# Mutational analysis of a minibinder against a STAS/SEC14 domain-containing protein

The surface covered by the binder is a largely helical face of a STAS/SEC14 domain-containing protein from Erythrobacteraceae. Leucine, valine and alanine side chains give it a nonpolar stretch, bordered by acidic and basic residues. The 65-residue minibinder lays two helices across it.

Target sequence: MQTLAPTFSVVPDLKRNEVFFTASGLWDAQVLADFSRELLARAKPFYSAGIKMRVLGDLTGFVTQTREIAEGIRLVVNESARLGVVRTAIVSDSKLAEMQYKRINDGINLEVFANRAEALAWLRSA

Starting binder sequence: QNISEELKEFVRELAKILMRIAKKEIKKDGNSGKSEKLSRRLRLFVIVMREILKEAEEEQEKKKQ

In silico complex, binder last:
Amino acid sequence: MQTLAPTFSVVPDLKRNEVFFTASGLWDAQVLADFSRELLARAKPFYSAGIKMRVLGDLTGFVTQTREIAEGIRLVVNESARLGVVRTAIVSDSKLAEMQYKRINDGINLEVFANRAEALAWLRSA
Amino acid sequence: QNISEELKEFVRELAKILMRIAKKEIKKDGNSGKSEKLSRRLRLFVIVMREILKEAEEEQEKKKQ
Repeated sequence: MQTLAPTFSVVPDLKRNEVFFTASGLWDAQVLADFSRELLARAKPFYSAGIKMRVLGDLTGFVTQTREIAEGIRLVVNESARLGVVRTAIVSDSKLAEMQYKRINDGINLEVFANRAEALAWLRSA
Repeated sequence: QNISEELKEFVRELAKILMRIAKKEIKKDGNSGKSEKLSRRLRLFVIVMREILKEAEEEQEKKKQ
């Protein structure tokens, strides 16, 4: 049974200069703030040293978010280029997510994939 | 790359949108008397943002040496 309980995880790969996150459920401002704090903490070894990084976000557990939360997620993605994120791969089988997140990648390198293996292959192809 | 300035800008933009979302959530719950609970949420958020800004300032001081 799918749940609306919000969750996330953030795991860096220091050998490959990658950050992986997952996100599920329905979010509010507090969850988005906690997630953003965790992303910044886990990415700190990269941006504090000027090391460029690649990000994979697995959103397969995400339900449709409010417009405001979707805008917040778009902002985090757009502004992450400031910290050295050079590619972002999003995993989702939702048509809505494809429409929402691809439109916000103007000026950043972001693609949406239906499965994780394709996302990883693209993330590492450059 | 001026990472301390870029981190400051990231945090400023993040703080602005989180505050806007939180204010809309307070208005949505405002008829329920949840104002104090939401105020605690905002205070925790401000504490987190202060920690991040303090780290960026410390990195900027190191670069000036």

Binder helix 1 runs from target Y47 and L83, past target L75, to target D28 and A29. Helix 2 follows target Q30, A33, R37, L40 and K44. Below, target residues are labeled as such, and all others belong to the binder. The complexes and the binding outcomes drawn from them are all computed, not measured.

## Trial 1: E6A

E6, in helix 1, lies against target R82 and forms a salt bridge with it. The E6A variant's predicted affinity for the target decreases sharply. No reliable bound arrangement emerges, so loss of the salt bridge is only a plausible cause. The starting design remains the running best.

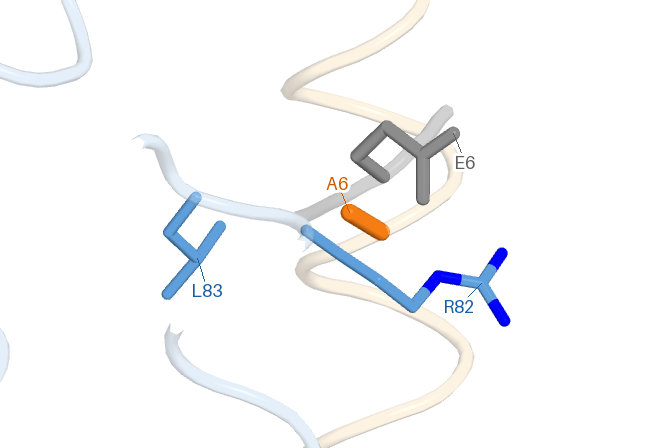
E6A beside target R82 and L83, with the old side chain in gray, the new one in orange and target residues in blue. Each close-up shows one of several predicted models, with close polar atoms joined by dashes; the text follows the consensus of the predictions, so the two can differ.

## Trial 2: E9R/L44D/A56V

E9, in helix 1, rests on target R82, while L44 and A56, in helix 2, have no stable partners on the target. The predicted effect on binding, judged against the running best, is an improvement.

R9 forms a salt bridge with target E79, despite lying near the positive target R82, and D44 and V56 only graze the target. Elsewhere, R41 gains a salt bridge to target D34, and E6 loses its bridge to target R82. The new charge pairs may explain the gain, although no mutation is isolated. All three are carried forward.

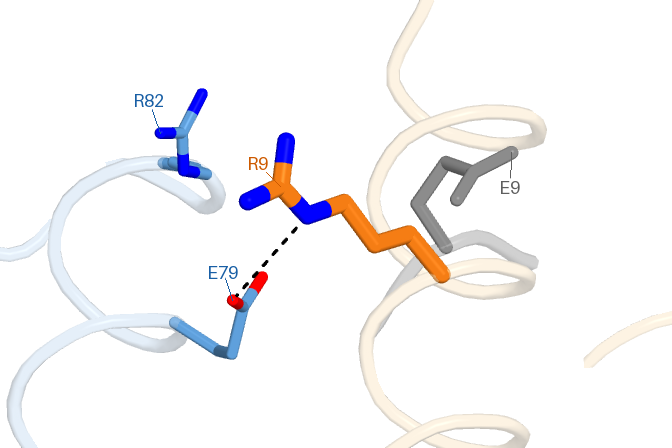
E9R with target E79 and R82.

## Trial 3: V48D

V48, in helix 2, sits against target R37. For the V48D variant, the computed binding affinity improves. Aspartate keeps that contact and adds a salt bridge, which suggests that a short acidic side chain suits this arginine better than a nonpolar one. Q60 also gains a hydrogen bond to the backbone of target S48. V48D joins the running best.

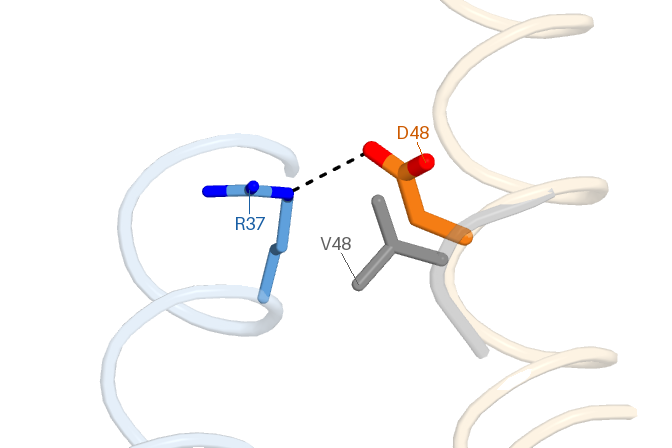
V48D with target R37.

## Trial 4: E13A/R20S/A22D/E55F

In helix 1, E13 touches target L75, R20 pairs with target E71, and A22 brushes target A29. In helix 2, E55 forms a salt bridge with target K44. Modeled binding after these mutations deteriorates greatly.

A13 still meets target L75, but S20 and D22 make no lasting contact, and F55 lies on target K44 and S48 with no charge to offer. Removing salt bridges from both helices probably contributes. The running best is unchanged.

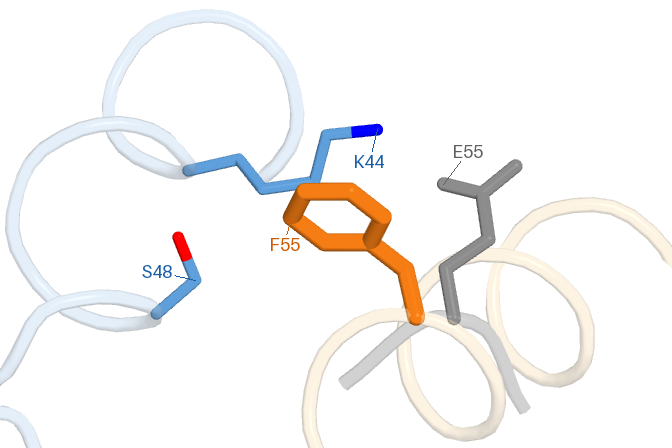
E55F with target K44 and S48.

## Trial 5: E6A/R9E/E25I

E6 touches target R82, and R9 pairs with target E79. E25, late in helix 1, contacts target D28 and A29 and hydrogen-bonds to the latter's backbone. According to the model, this combination likely diminishes binding by a wide margin.

A6 still reaches target R82, but E9 loses the salt bridge and I25 disengages. Charge reversal beside target E79 and loss of the backbone hydrogen bond are both credible causes. The variant is set aside.

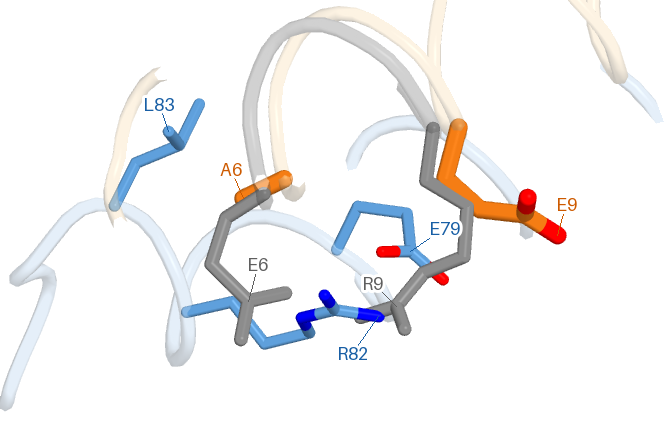
E6A and R9E with target E79, R82 and L83.

## Trial 6: F10H/A22F/R41H

F10, in helix 1, nestles among target L40, V76, E79 and L83, and A22 skims target A29. R41, in helix 2, touches target Q30 and pairs with target D34. With these mutations, the binder's predicted hold on the target is much looser.

H10 loses target L83, F22 rests on target A29, and H41 makes hydrogen bonds in place of the salt bridge. A smaller, polar ring probably suits the nonpolar patch poorly, though the lost charge pair may also matter. None of the mutations is kept.

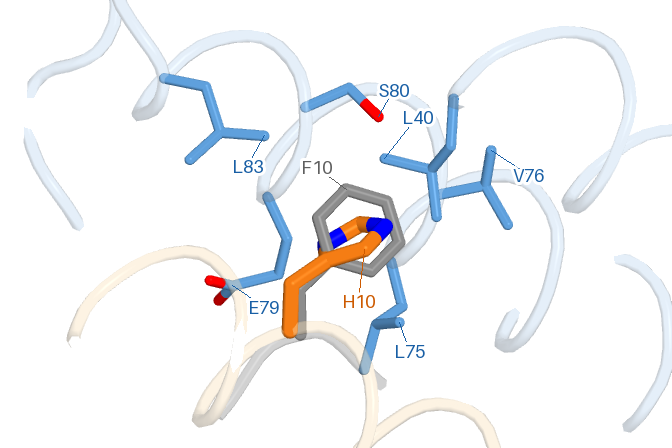
F10H with target L40, L75, V76, E79, S80 and L83.

## Trial 7: L7M/R9Q/L14H/A22V

Along helix 1, L7 contacts target L40 and L83, R9 pairs with target E79, L14 meets target L75, and A22 lightly touches target A29. This variant's expected affinity for the target decreases steeply.

The binder cannot be placed with confidence, so contacts do not explain the result. A polar histidine facing nonpolar surface and the loss of charge at position 9 are possible factors. The running best stands.

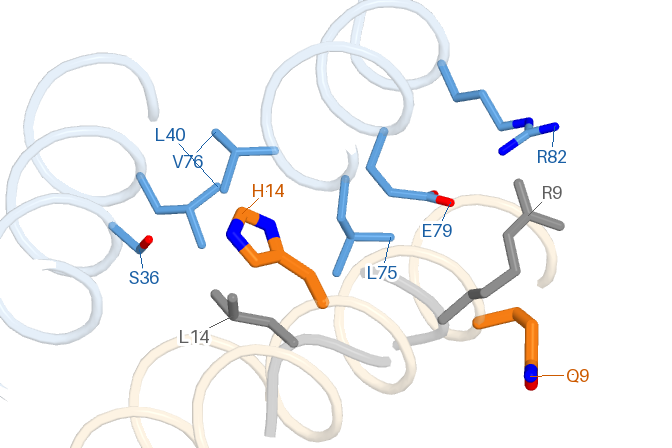
L14H and R9Q, with the variant overlaid on the earlier design's pose, near target S36, L40, L75, V76, E79 and R82.

## Trial 8: E25A/I52V/E55L

E25 hydrogen-bonds to the backbone of target A29. In helix 2, I52 covers target L40 and A41, and E55 pairs with target K44. Judged against the running best, the computed effect on binding is a large reduction.

The modeled complex is too uncertain to interpret. Alanine and leucine cannot reproduce the polar interactions of the glutamates, which may weaken both ends of the interface. The mutations are dropped.

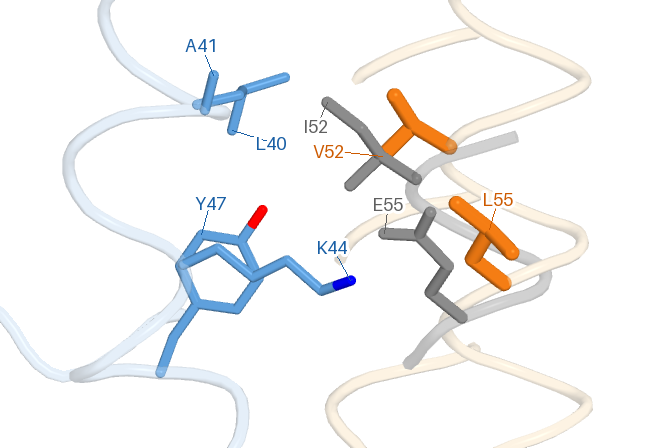
I52V and E55L with target L40, A41, K44 and Y47.

## Trial 9: K24R

K24, in helix 1, lies against target E68 in a salt bridge. For the K24R variant, predicted affinity holds about steady. Arginine makes the same interactions, suggesting that either positive side chain serves here. The running best retains K24.

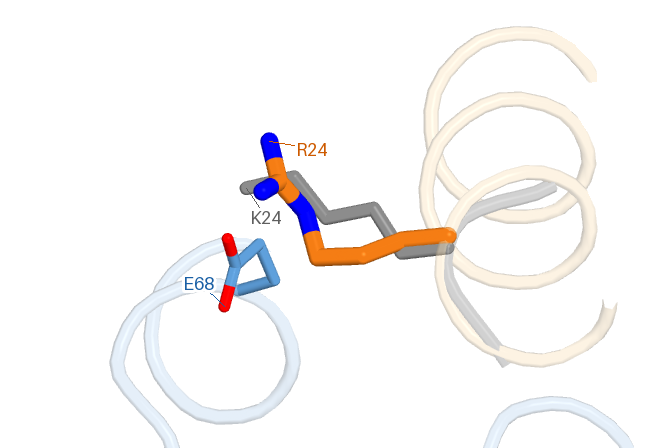
K24R with target E68.

## Trial 10: L18M/E25K/L42K

L18, in helix 1, sits on target A29, L32 and A33, and E25 engages target D28 and A29. L42, in helix 2, just reaches target A33. Predicted binding after these mutations deteriorates markedly.

M18 keeps the partners of leucine, whereas neither lysine settles on the target. Although a positive residue might seem a better neighbor for target D28, K25 forms no salt bridge and gives up the backbone hydrogen bond, a likely part of the loss. The variant is not retained.

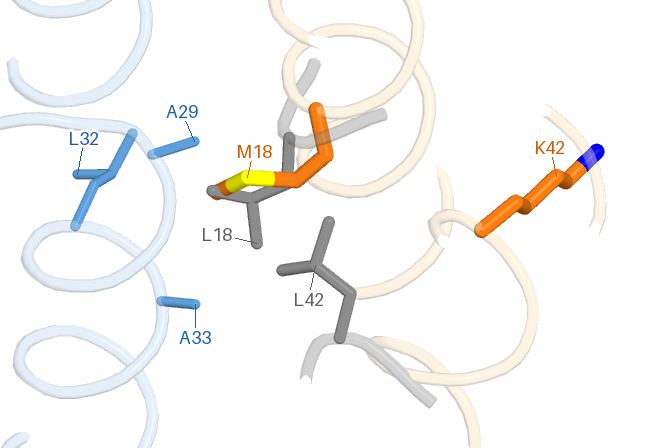
L18M and L42K with target A29, L32 and A33.

## Trial 11: E6A/I17F/I21T/I52L

E6 touches target R82 and lies near the like-charged target E79. Further along helix 1, I17 contacts target E71, G72 and L75, and I21 contacts target A29, E68 and I69. I52 rests on target L40 and A41. The model indicates that this combination likely enhances binding.

F17 keeps the old contacts and extends to target L32 and E68, while T21 retains only target A29. L52 meets target L40 and K44, and R20 loses its salt bridge. The aromatic ring may fill the space over target G72, which has no side chain, but its contribution is not isolated.

A6 still touches target R82. It may be tolerated here, unlike in trial 1, because E6 has already lost its salt bridge. All four mutations enter the running best.

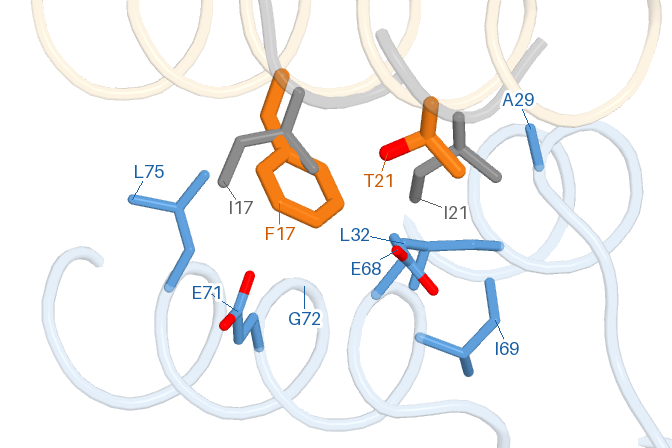
I17F and I21T with target A29, L32, E68, I69, E71, G72 and L75.

## Trial 12: L7I/R9D/R41Q/L42I

L7 contacts target L40 and L83, R9 and R41 pair with target E79 and D34 respectively, and L42 grazes target A33. After these mutations, the binder's modeled hold is far looser.

I7 shifts to target Y47, I42 has no stable contact, and F10 loses target S80 and L83. D9 pairs with target R82, and Q41 keeps only target Q30. The new salt bridge apparently cannot offset the lost ones and the disturbed packing. The running best is unchanged.

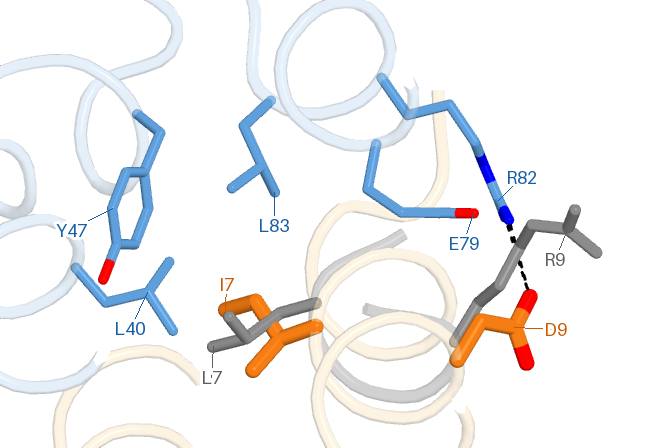
R9D and L7I with target L40, Y47, E79, R82 and L83.

## Trial 13: A22S/E25A/V56P

A22 brushes target A29, E25 bonds to that residue's backbone, and V56 rests on target K44. The variant's computed affinity for the target decreases greatly.

None of the new residues holds a contact, and E59 loses a salt bridge to target K44. Proline may distort helix 2, compounding the missing hydrogen bond at position 25. The mutations are discarded.

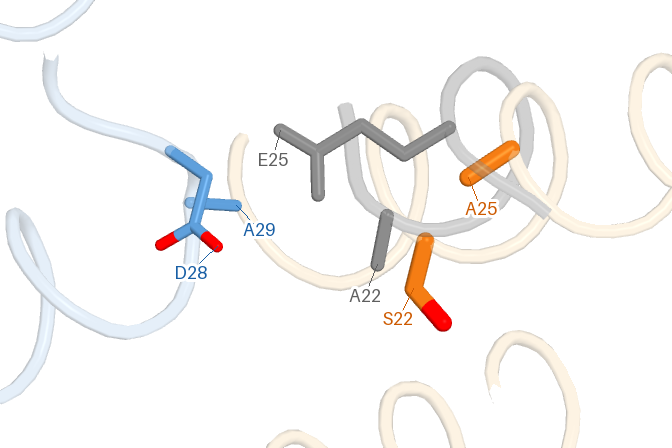
E25A and A22S with target D28 and A29.

## Trial 14: F17N/R41M/L52Y/V56A

F17 spans target L32, E68, E71, G72 and L75, and R41 pairs with target D34. L52 contacts target L40 and, with V56, target K44. The predicted effect on binding, relative to the running best, is a severe reduction.

N17 makes only a hydrogen bond to the backbone of target E68. M41 touches the target without a salt bridge, Y52 keeps only target L40, and A56 loses contact. Loss of the broad aromatic contact is probably one of several costs. Nothing is carried forward.

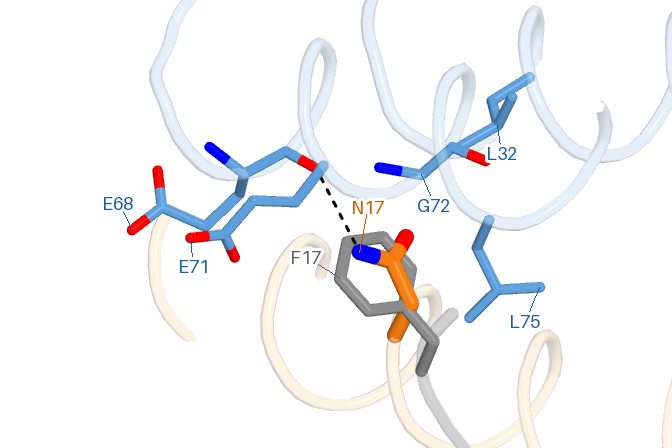
F17N with target L32, E68, E71, G72 and L75.

## Trial 15: E13R/E25L/I26R/Q60E

E13 lies on target L75, and I26, also in helix 1, has no regular target partner. E25 and Q60 hydrogen-bond to the backbones of target A29 and S48 respectively. For this variant, expected affinity declines.

R13 adds a salt bridge to target E79, but L25, R26 and E60 do not engage the target. The lost backbone hydrogen bonds plausibly outweigh the new pair. The running best stays in place.

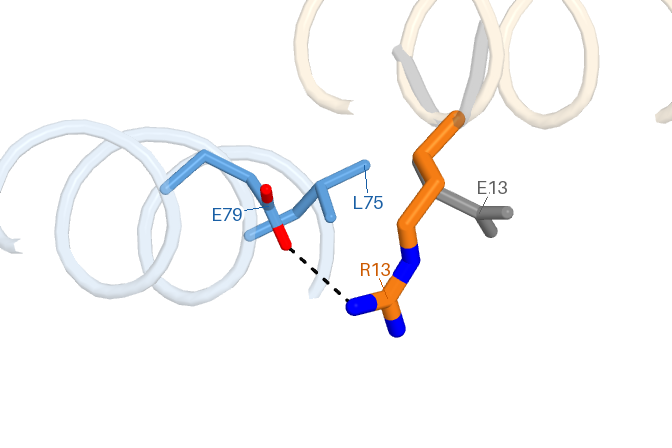
E13R with target L75 and E79.

## Trial 16: S4V/E13R/L53I/K63R

S4, in helix 1, and L53, in helix 2, make no persistent target contact. E13 touches target L75, and K63, near the C terminus, hydrogen-bonds to the backbone of target S48. Predicted binding after these mutations improves.

R13 trades target L75 for a salt bridge with target E79, and R63 keeps the hydrogen bond while reaching target A49. V4 and I53 remain off the interface. The arginines are the likeliest contributors, this time with E25 and Q60 intact, but neither is tested alone. All four mutations are kept.

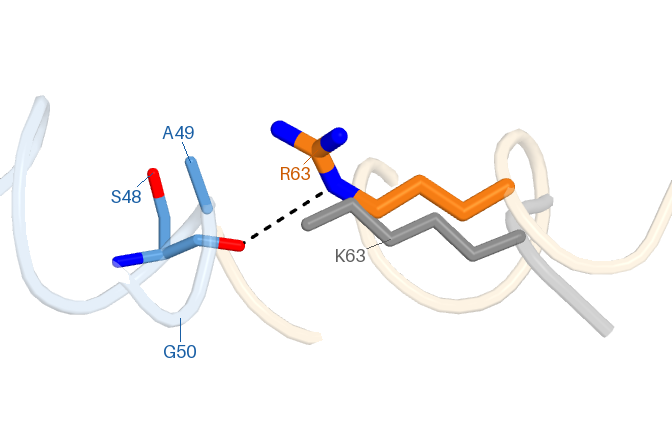
K63R with target S48, A49 and G50.

## The best design and what the target favors

The trial 16 variant is the best overall and is predicted to bind far better than the starting design. It carries S4V/E6A/E9R/E13R/I17F/I21T/L44D/V48D/I52L/L53I/A56V/K63R, and its interface is modeled with confidence.

Final binder sequence: QNIVEALKRFVRRLAKFLMRTAKKEIKKDGNSGKSEKLSRRLRDFVIDMRELIKEVEEEQEKRKQ

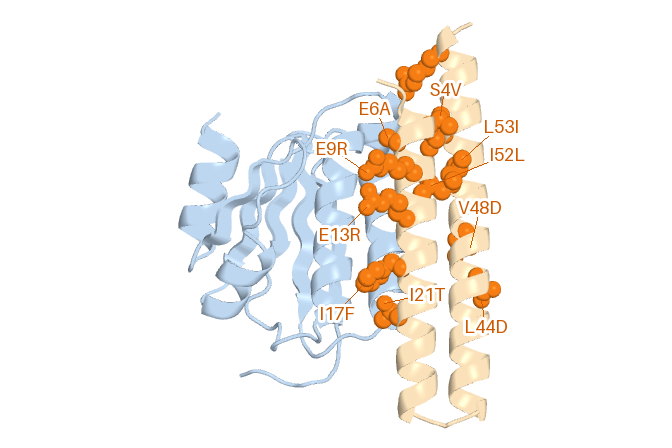
The final complex, with the target in pale blue, the binder in pale orange and side chains that differ from the start as orange spheres.

The predictions favor a hydrophobic stripe along helix 1: L7, F10 and L14 over the patch formed by target L40, V76 and L83, an aromatic residue at position 17 over target G72, and L18 against target L32 and A33. F45 and L52 extend this packing from helix 2.

Around the stripe, they favor complementary charges. Positive side chains at positions 9 and 13 face target E79, while those at 24 and 41 face target E68 and D34 respectively. Negative side chains at 55 and 59 face target K44, and aspartate at 48, the only gain shown by a single mutation, faces target R37. Hydrogen bonds to the target backbone secure the ends, from E25 at one and Q60 and R63 at the other.

The predictions disfavor polar replacements at positions 10, 14 and 17, proline in helix 2, and removal of the paired charges at 9, 41 and 55. Every variant lacking E25 also fares worse, despite that residue's proximity to the acidic target D28. These cautions come from combined mutations, so the cost of each remains an inference.